Interviewer: The target is a bacterial SCP orthologue domain-containing protein: MLRDAVRALLTELSRRAPGRSVEVRIPPFGAIQCVAGPRHTRGTPPNVVETDPMTWLLVASGRLPWHEAVGAGRVRASGIRTDISEYLPLIDS

The starting design, our first template, is a 72-residue minibinder: SRIEELRAIVEKQKKKVEKLLKQGKKQEAIAVYKKAVAKIKEVFKNDGGSVAHKAIVAIAIISAGIMVLEAQ

Co-folded model of the target and the binder:
């Protein structure tokens, strides 16, 4: 259940925000690339978002605000263009 | 359609839970969430493709709601 839920929400993010400018990692269950824009350029830090499976469920479902999760250190956002909050929550619309 | 059937289950539980939480009935709201998860699993167990994906997403969102209420 947890693995499938994490992966389904990652897939939904990539469907809403297709692209290769941000990598979102939820170990141990998966990772995707998302968000349109320039790809990682040699010599610059990649845009990586990493969090644990439970935090991912809360953030993706809208139960934990993105900026609160980042500010609390529950989501690690590395790079200059890692704010994916405009695509959250991943609620069917 | 199958997608409209899924949406109906999701909307029904959302409205029931909202009403129960306004009344302070946390344990009843959790029971409604758990029943909705079980219903989605049973009703959509033989579906594939985009229908199965949407059902799994719905279950993940409802399960996150259960986790929030249980942590309170």
């Amino acid at each position: 259940m947890l693995r499938d839920a994490v992966r389904a929400l990652l897939t939904e993010l990539s469907r809403r925000a297709p692209g290769r400018s941000v990598e979102v990692r939820i170990p141990p269950f998966g990772a995707i690339q998302c968000v349109a824009g320039p790809r990682h350029t040699r010599g610059t830090p990649p845009n990586v978002v990493e969090t644990d499976p439970m935090t991912w469920l809360l953030v993706a479902s809208g139960r934990l605000p993105w900026h609160e999760a980042v500010g609390a250190g529950r989501v690690r956002a590395s790079g200059i263009r890692t704010d994916i909050s405009e695509y959250l929550p991943l609620i069917d619309s | 359609s199958r997608i409209e059937e899924l949406r109906a289950i999701v909307e029904k539980q959302k409205k029931k839970v909202e009403k129960l939480l306004k009344q302070g009935k946390k344990q009843e709201a959790i029971a409604v969430y758990k029943k909705a998860v079980a219903k989605i699993k049973e009703v959509f167990k033989n579906d594939g493709g985009s229908v199965a994906h949407k059902a799994i997403v719905a279950i993940a969102i409802i399960s996150a709601g259960i986790m929030v209420l249980e942590a309170q």

Where do they meet?

Designer: The binder's third helix lies against a largely helical target patch. Target A5, A8, L9, M54 and L57 offer nonpolar surface, alongside charged E12 and R15, while loops contribute R63, I91 and D92. All structures and effects of edits here come from computational prediction, not measurement.

Interviewer: Do G to S at position 65 and M to L at position 67 make the binder less effective?

Designer: Yes, far less effective, as modelled. In the template, G65 grazes target R63 and M67 rests against target M54 and L57. The variant has no reliable placement, and this trial cannot separate the edits.

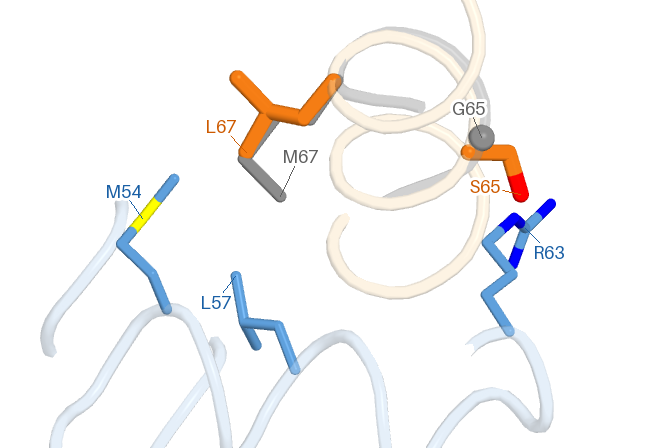
Binder M67 to L and G65 to S, with old side chains gray, new ones orange, and target M54, L57 and R63 blue. In every panel, a dashed line is a polar contact in that particular model; the text counts only contacts that most of the models share.

Interviewer: Assume Y to Q at position 33 and I to K at position 61. Is binding predicted to drop?

Designer: Yes, it's predicted to drop sharply. Binder Y33, on the second helix, brushes target R63, while binder I61 nestles against target S61 and I91 and has a backbone hydrogen bond to R63. Burying lysine's charge could be costly, but the new arrangement is uncertain.

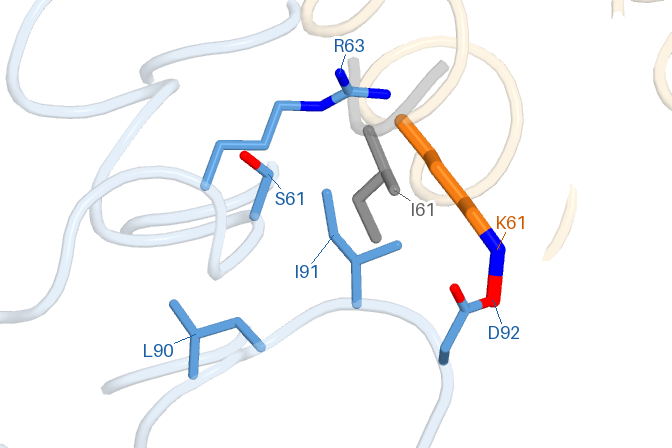
Binder I61 to K, with target S61, R63 and I91.

Interviewer: How would you categorise A to F at position 60?

Designer: Strongly affinity-reducing, by prediction. Binder A60 fits against target A5 and L9. With phenylalanine no clear pose emerges, perhaps because a ring cannot fit where a methyl group sits.

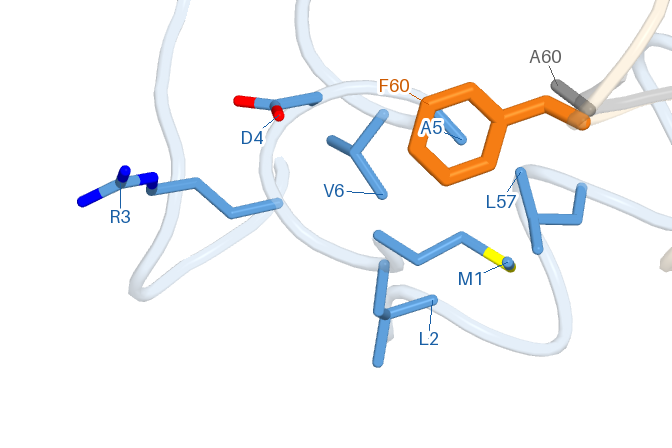
Binder A60 to F, with target L2, A5 and L57.

Interviewer: Is Y to L at position 33 likely to strengthen binding?

Designer: No, it's predicted to weaken it greatly. The tyrosine's slight contact with target R63 hardly explains that, and the variant cannot be placed reliably. The ring may also support the binder's fold.

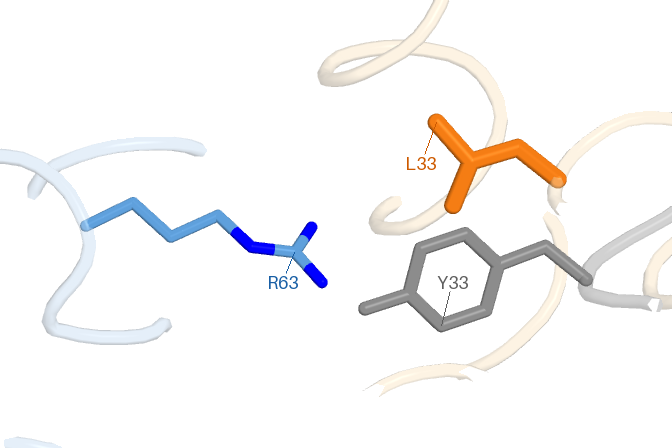
Binder Y33 to L, with target R63.

Interviewer: I'm curious whether H to L at position 53 holds the target more firmly than the template does.

Designer: No, much less firmly, in the prediction. Binder H53 lies against target A8 and T11 and hydrogen-bonds to E12. Leucine's side chain cannot make that bond, which may be why the complex becomes ill-defined.

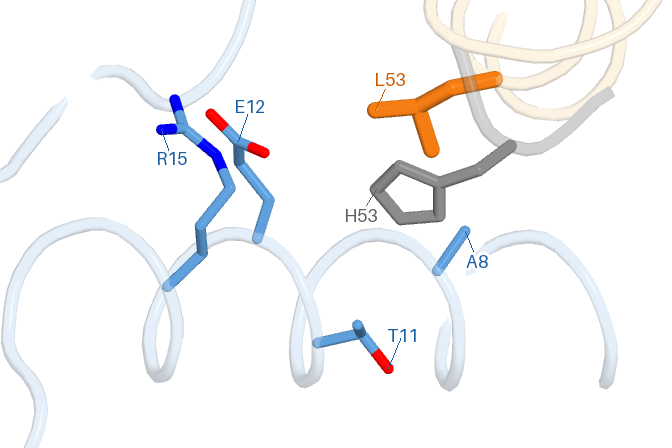
Binder H53 to L, with target A8, T11 and E12.

Interviewer: Is the interaction likely to be reinforced by I to R at position 56 and G to I at position 65?

Designer: No, it's predicted to be undermined. Binder I56 leans on target A8, and binder G65 skims target R63. The edits add charge and bulk, and without a trustworthy pose this trial alone implicates neither in particular.

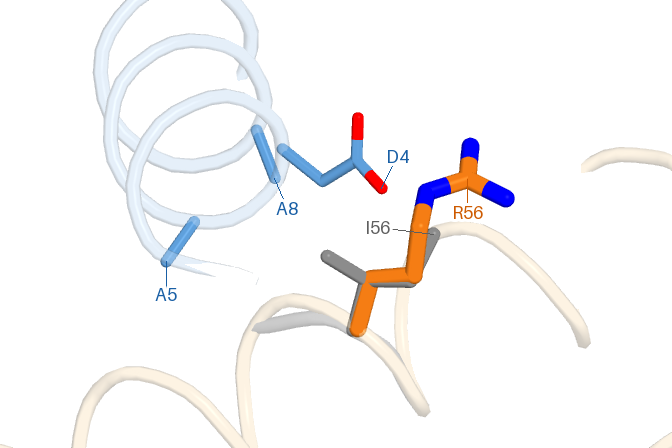
Binder I56 to R, with target D4, A5 and A8.

Interviewer: Do R to A at position 7 and V to L at position 57 render the binder less effective?

Designer: Yes, predicted binding is far poorer. Binder R7, on the first helix, has no lasting target contact, whereas V57 sits against target A8. Leucine might crowd that spot, but the variant's placement is unclear and either edit could matter.

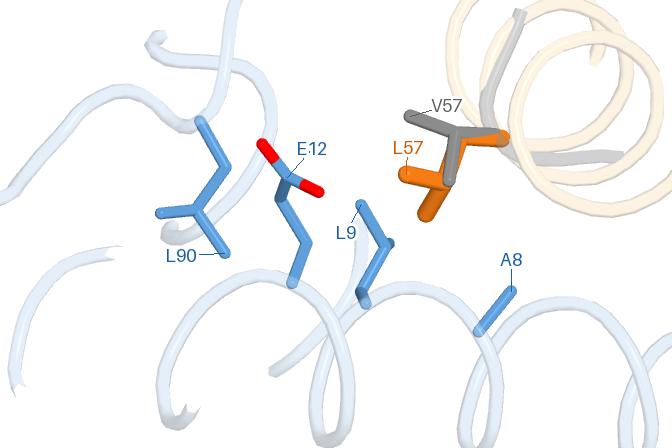
Binder V57 to L, with target A8, L9 and E12.

Interviewer: Suppose H to V at position 53 and A to N at position 64. Should binding drop?

Designer: Yes, a steep drop is predicted, with no settled pose. Valine cannot keep the hydrogen bond to target E12, and asparagine brings a polar group where alanine meets target L57. Both could contribute.

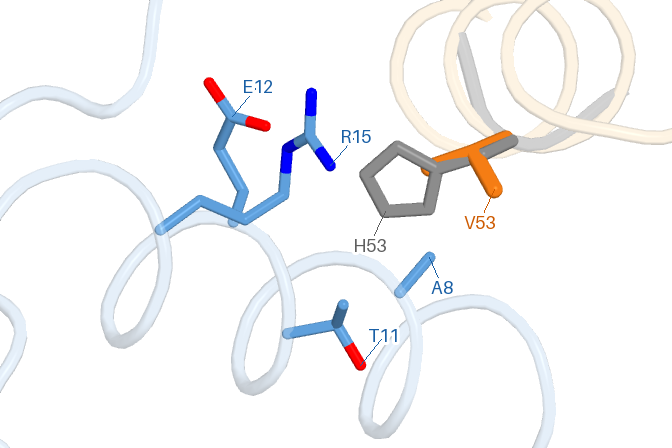
Binder H53 to V, with target A8, T11 and E12.

Interviewer: Categorise A to H at position 60 with I to Q at position 61.

Designer: Heavily affinity-reducing, as computed. Polar side chains replace nonpolar ones facing target A5, L9 and I91. That plausibly spoils the fit, though no dependable structure shows how.

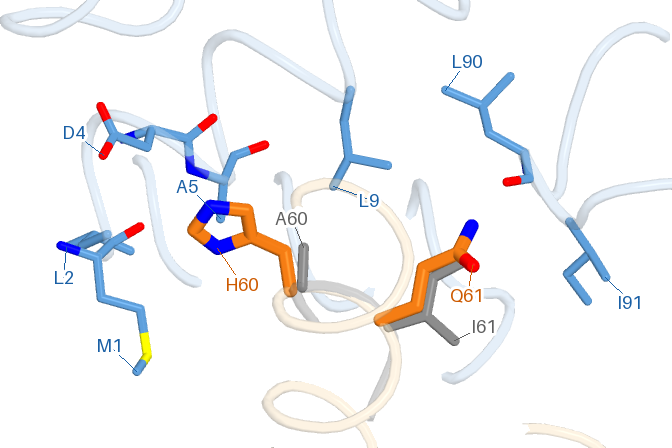
Binder A60 to H and I61 to Q, with target A5, L9 and I91.

Interviewer: Is M to Y at position 67 likely to strengthen binding?

Designer: No, much weaker binding is expected. Flexible methionine settles against target M54 and L57, where a rigid ring may not fit. The tyrosine's own contacts remain uncertain.

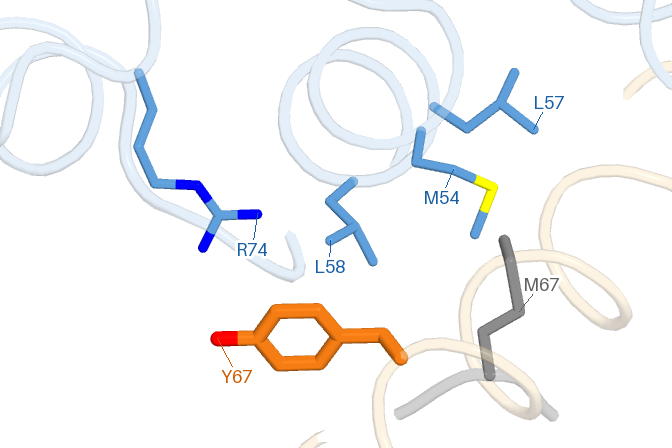
Binder M67 to Y, with target M54, L57 and L58.

Interviewer: I wonder whether R to Y at position 7 leaves the target more firmly bound.

Designer: No, far less firmly, as modelled. Binder R7 has no consistent target partner in this template, and the variant lacks a clear pose, so contacts don't explain it.

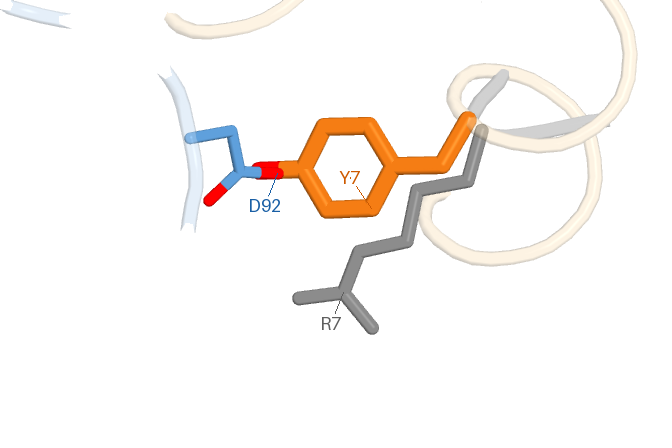
Binder R7 to Y, with target D92.

Interviewer: Would I to R at position 59 reinforce the interaction?

Designer: No, it's predicted to undermine it badly, leaving the placement in doubt. Binder I59 is on the third helix but makes no regular target contact. A charge there may disturb the binder's own packing.

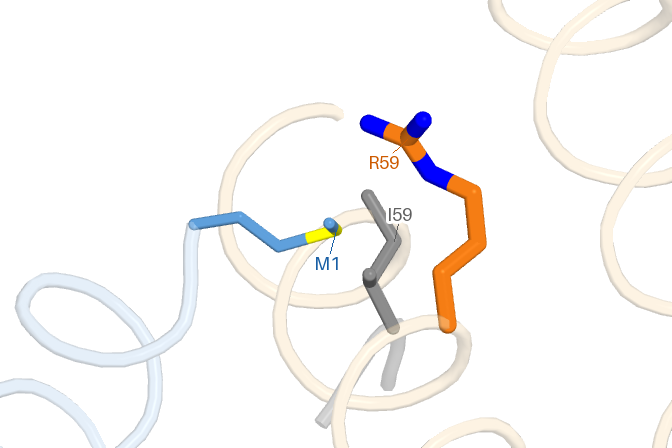
Binder I59 to R, with target M1.

Interviewer: Do I to T at position 59 and A to G at position 64 make the binder less effective?

Designer: Yes, less effective, by prediction. Glycine removes the methyl group touching target L57, and both replacements tend to favor helices less. The pose is unresolved, and neither edit is isolated.

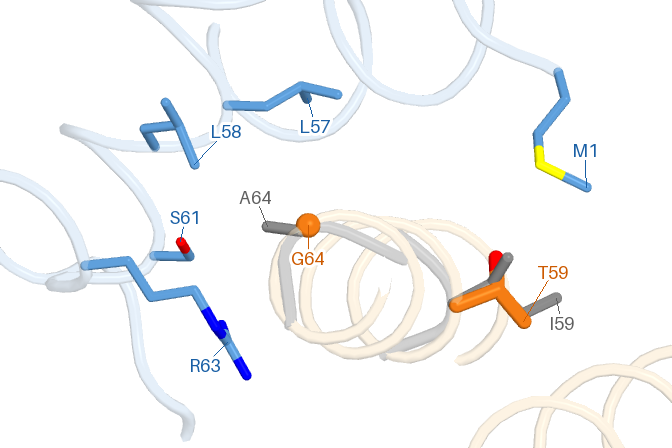
Binder I59 to T and A64 to G, with target M1, L57 and L58.

Interviewer: Assume I to R at position 56 alone. Is binding predicted to drop?

Designer: No, it's predicted to rise greatly, and this becomes the template. Arginine only grazes target A8, where isoleucine packs, and binder V68 loses its packing against target R63, so contacts don't explain the gain. A positive charge may suit nearby target D4. The earlier pairing of this edit with isoleucine at position 65 now points to that isoleucine as the liability.

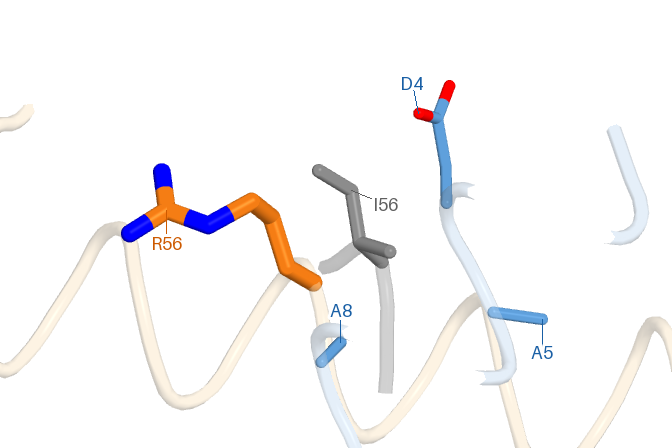
Binder I56 to R, with target D4, A5 and A8.

Interviewer: How do you categorise I to M at position 3 with S to L at position 50?

Designer: Strongly affinity-enhancing, as predicted, so both join R56 in the template. On the first helix, M3 brushes target D92, where isoleucine has no stable contact. On the third, L50 only skims target R15, as serine does.

The larger shifts are elsewhere. Binder K54 gains a salt bridge to target D92, though it also nears the like charge of target R15. Binder R7 loses the bridge to D92 it has in the preceding template, and binder H53 stops packing against R15. The new pairing may help, but neither edit can take the credit alone.

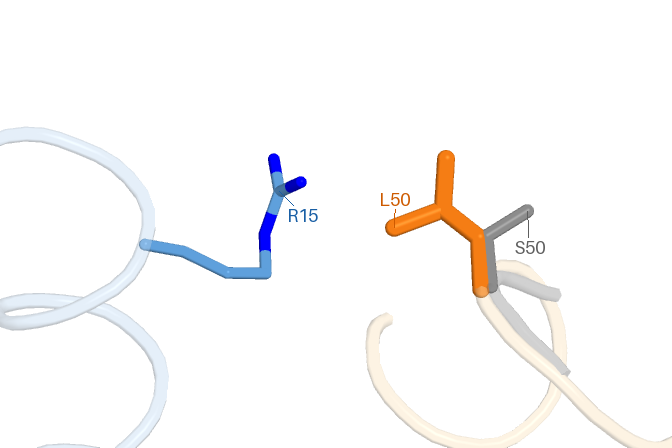
Binder S50 to L, with target R15.

Interviewer: Are H to L at position 53 and A to V at position 64 likely to strengthen binding?

Designer: No, they're expected to weaken it severely. Template H53 lies against target T11 and E12, with a hydrogen bond to E12 that leucine cannot supply. Valine may also crowd target L57, although there is no credible pose to confirm it.

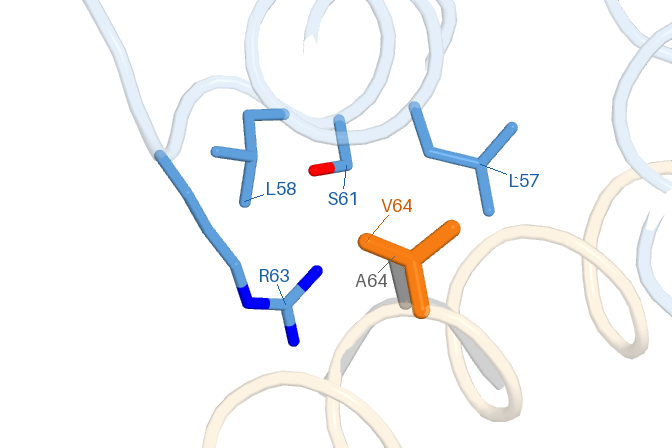
Binder A64 to V, with target L57, L58 and S61.

Interviewer: Does G to L at position 65 leave the target held more firmly?

Designer: No, far less firmly, in the prediction. Glycine makes only glancing contact with target R63, and the leucine variant finds no definite placement. Since serine and isoleucine also appear in poorer variants, there may be little room for a side chain.

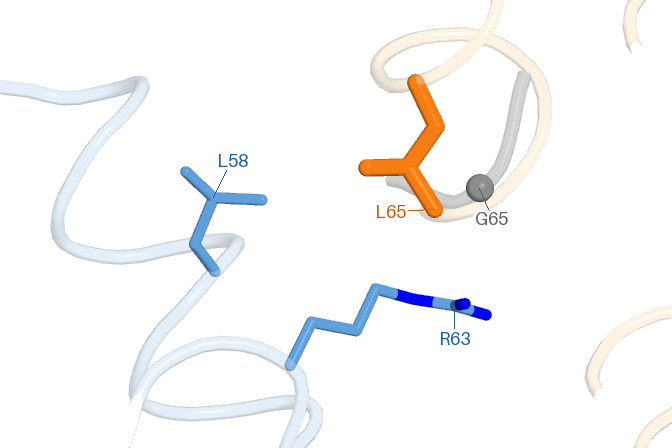
Binder G65 to L, with target L58 and R63.

Interviewer: Which design ranks best overall?

Designer: The one carrying I to M at position 3, S to L at position 50 and I to R at position 56. It has a confidently modelled interface and is predicted to bind far better than the start: SRMEELRAIVEKQKKKVEKLLKQGKKQEAIAVYKKAVAKIKEVFKNDGGLVAHKARVAIAIISAGIMVLEAQ

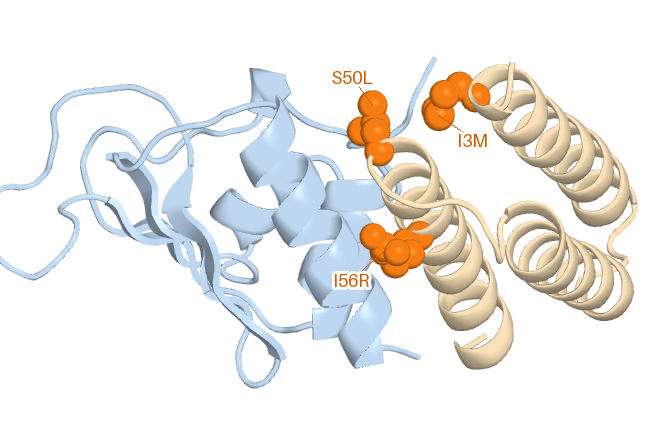
The final complex, with the target pale blue, the binder pale orange, and binder M3, L50 and R56 as orange spheres.

Interviewer: What does this target want from a binder?

Designer: The predictions favor a closely fitting nonpolar face on the third helix. Binder V57 meets target A8 and E12, and small A60 and A64 fit against target A5, L9 and L57. Binder I61 reaches target L9, S61 and I91, and flexible M67 covers target L2, M54 and L57.

Around that face they favor polar partners: binder H53 hydrogen-bonding to target E12, K54 bridging to target E12 and D92, and Y33 hydrogen-bonding to target R63. They also prefer arginine to isoleucine at position 56, and M3 and L50 as a pair.

They argue against bulk at positions 60 and 65, tyrosine at 7 or 67, leucine at 33 or 53, and arginine at 59. Polar residues at 61 and replacements at 57 or 64 also look unfavorable, though that evidence comes only from paired edits.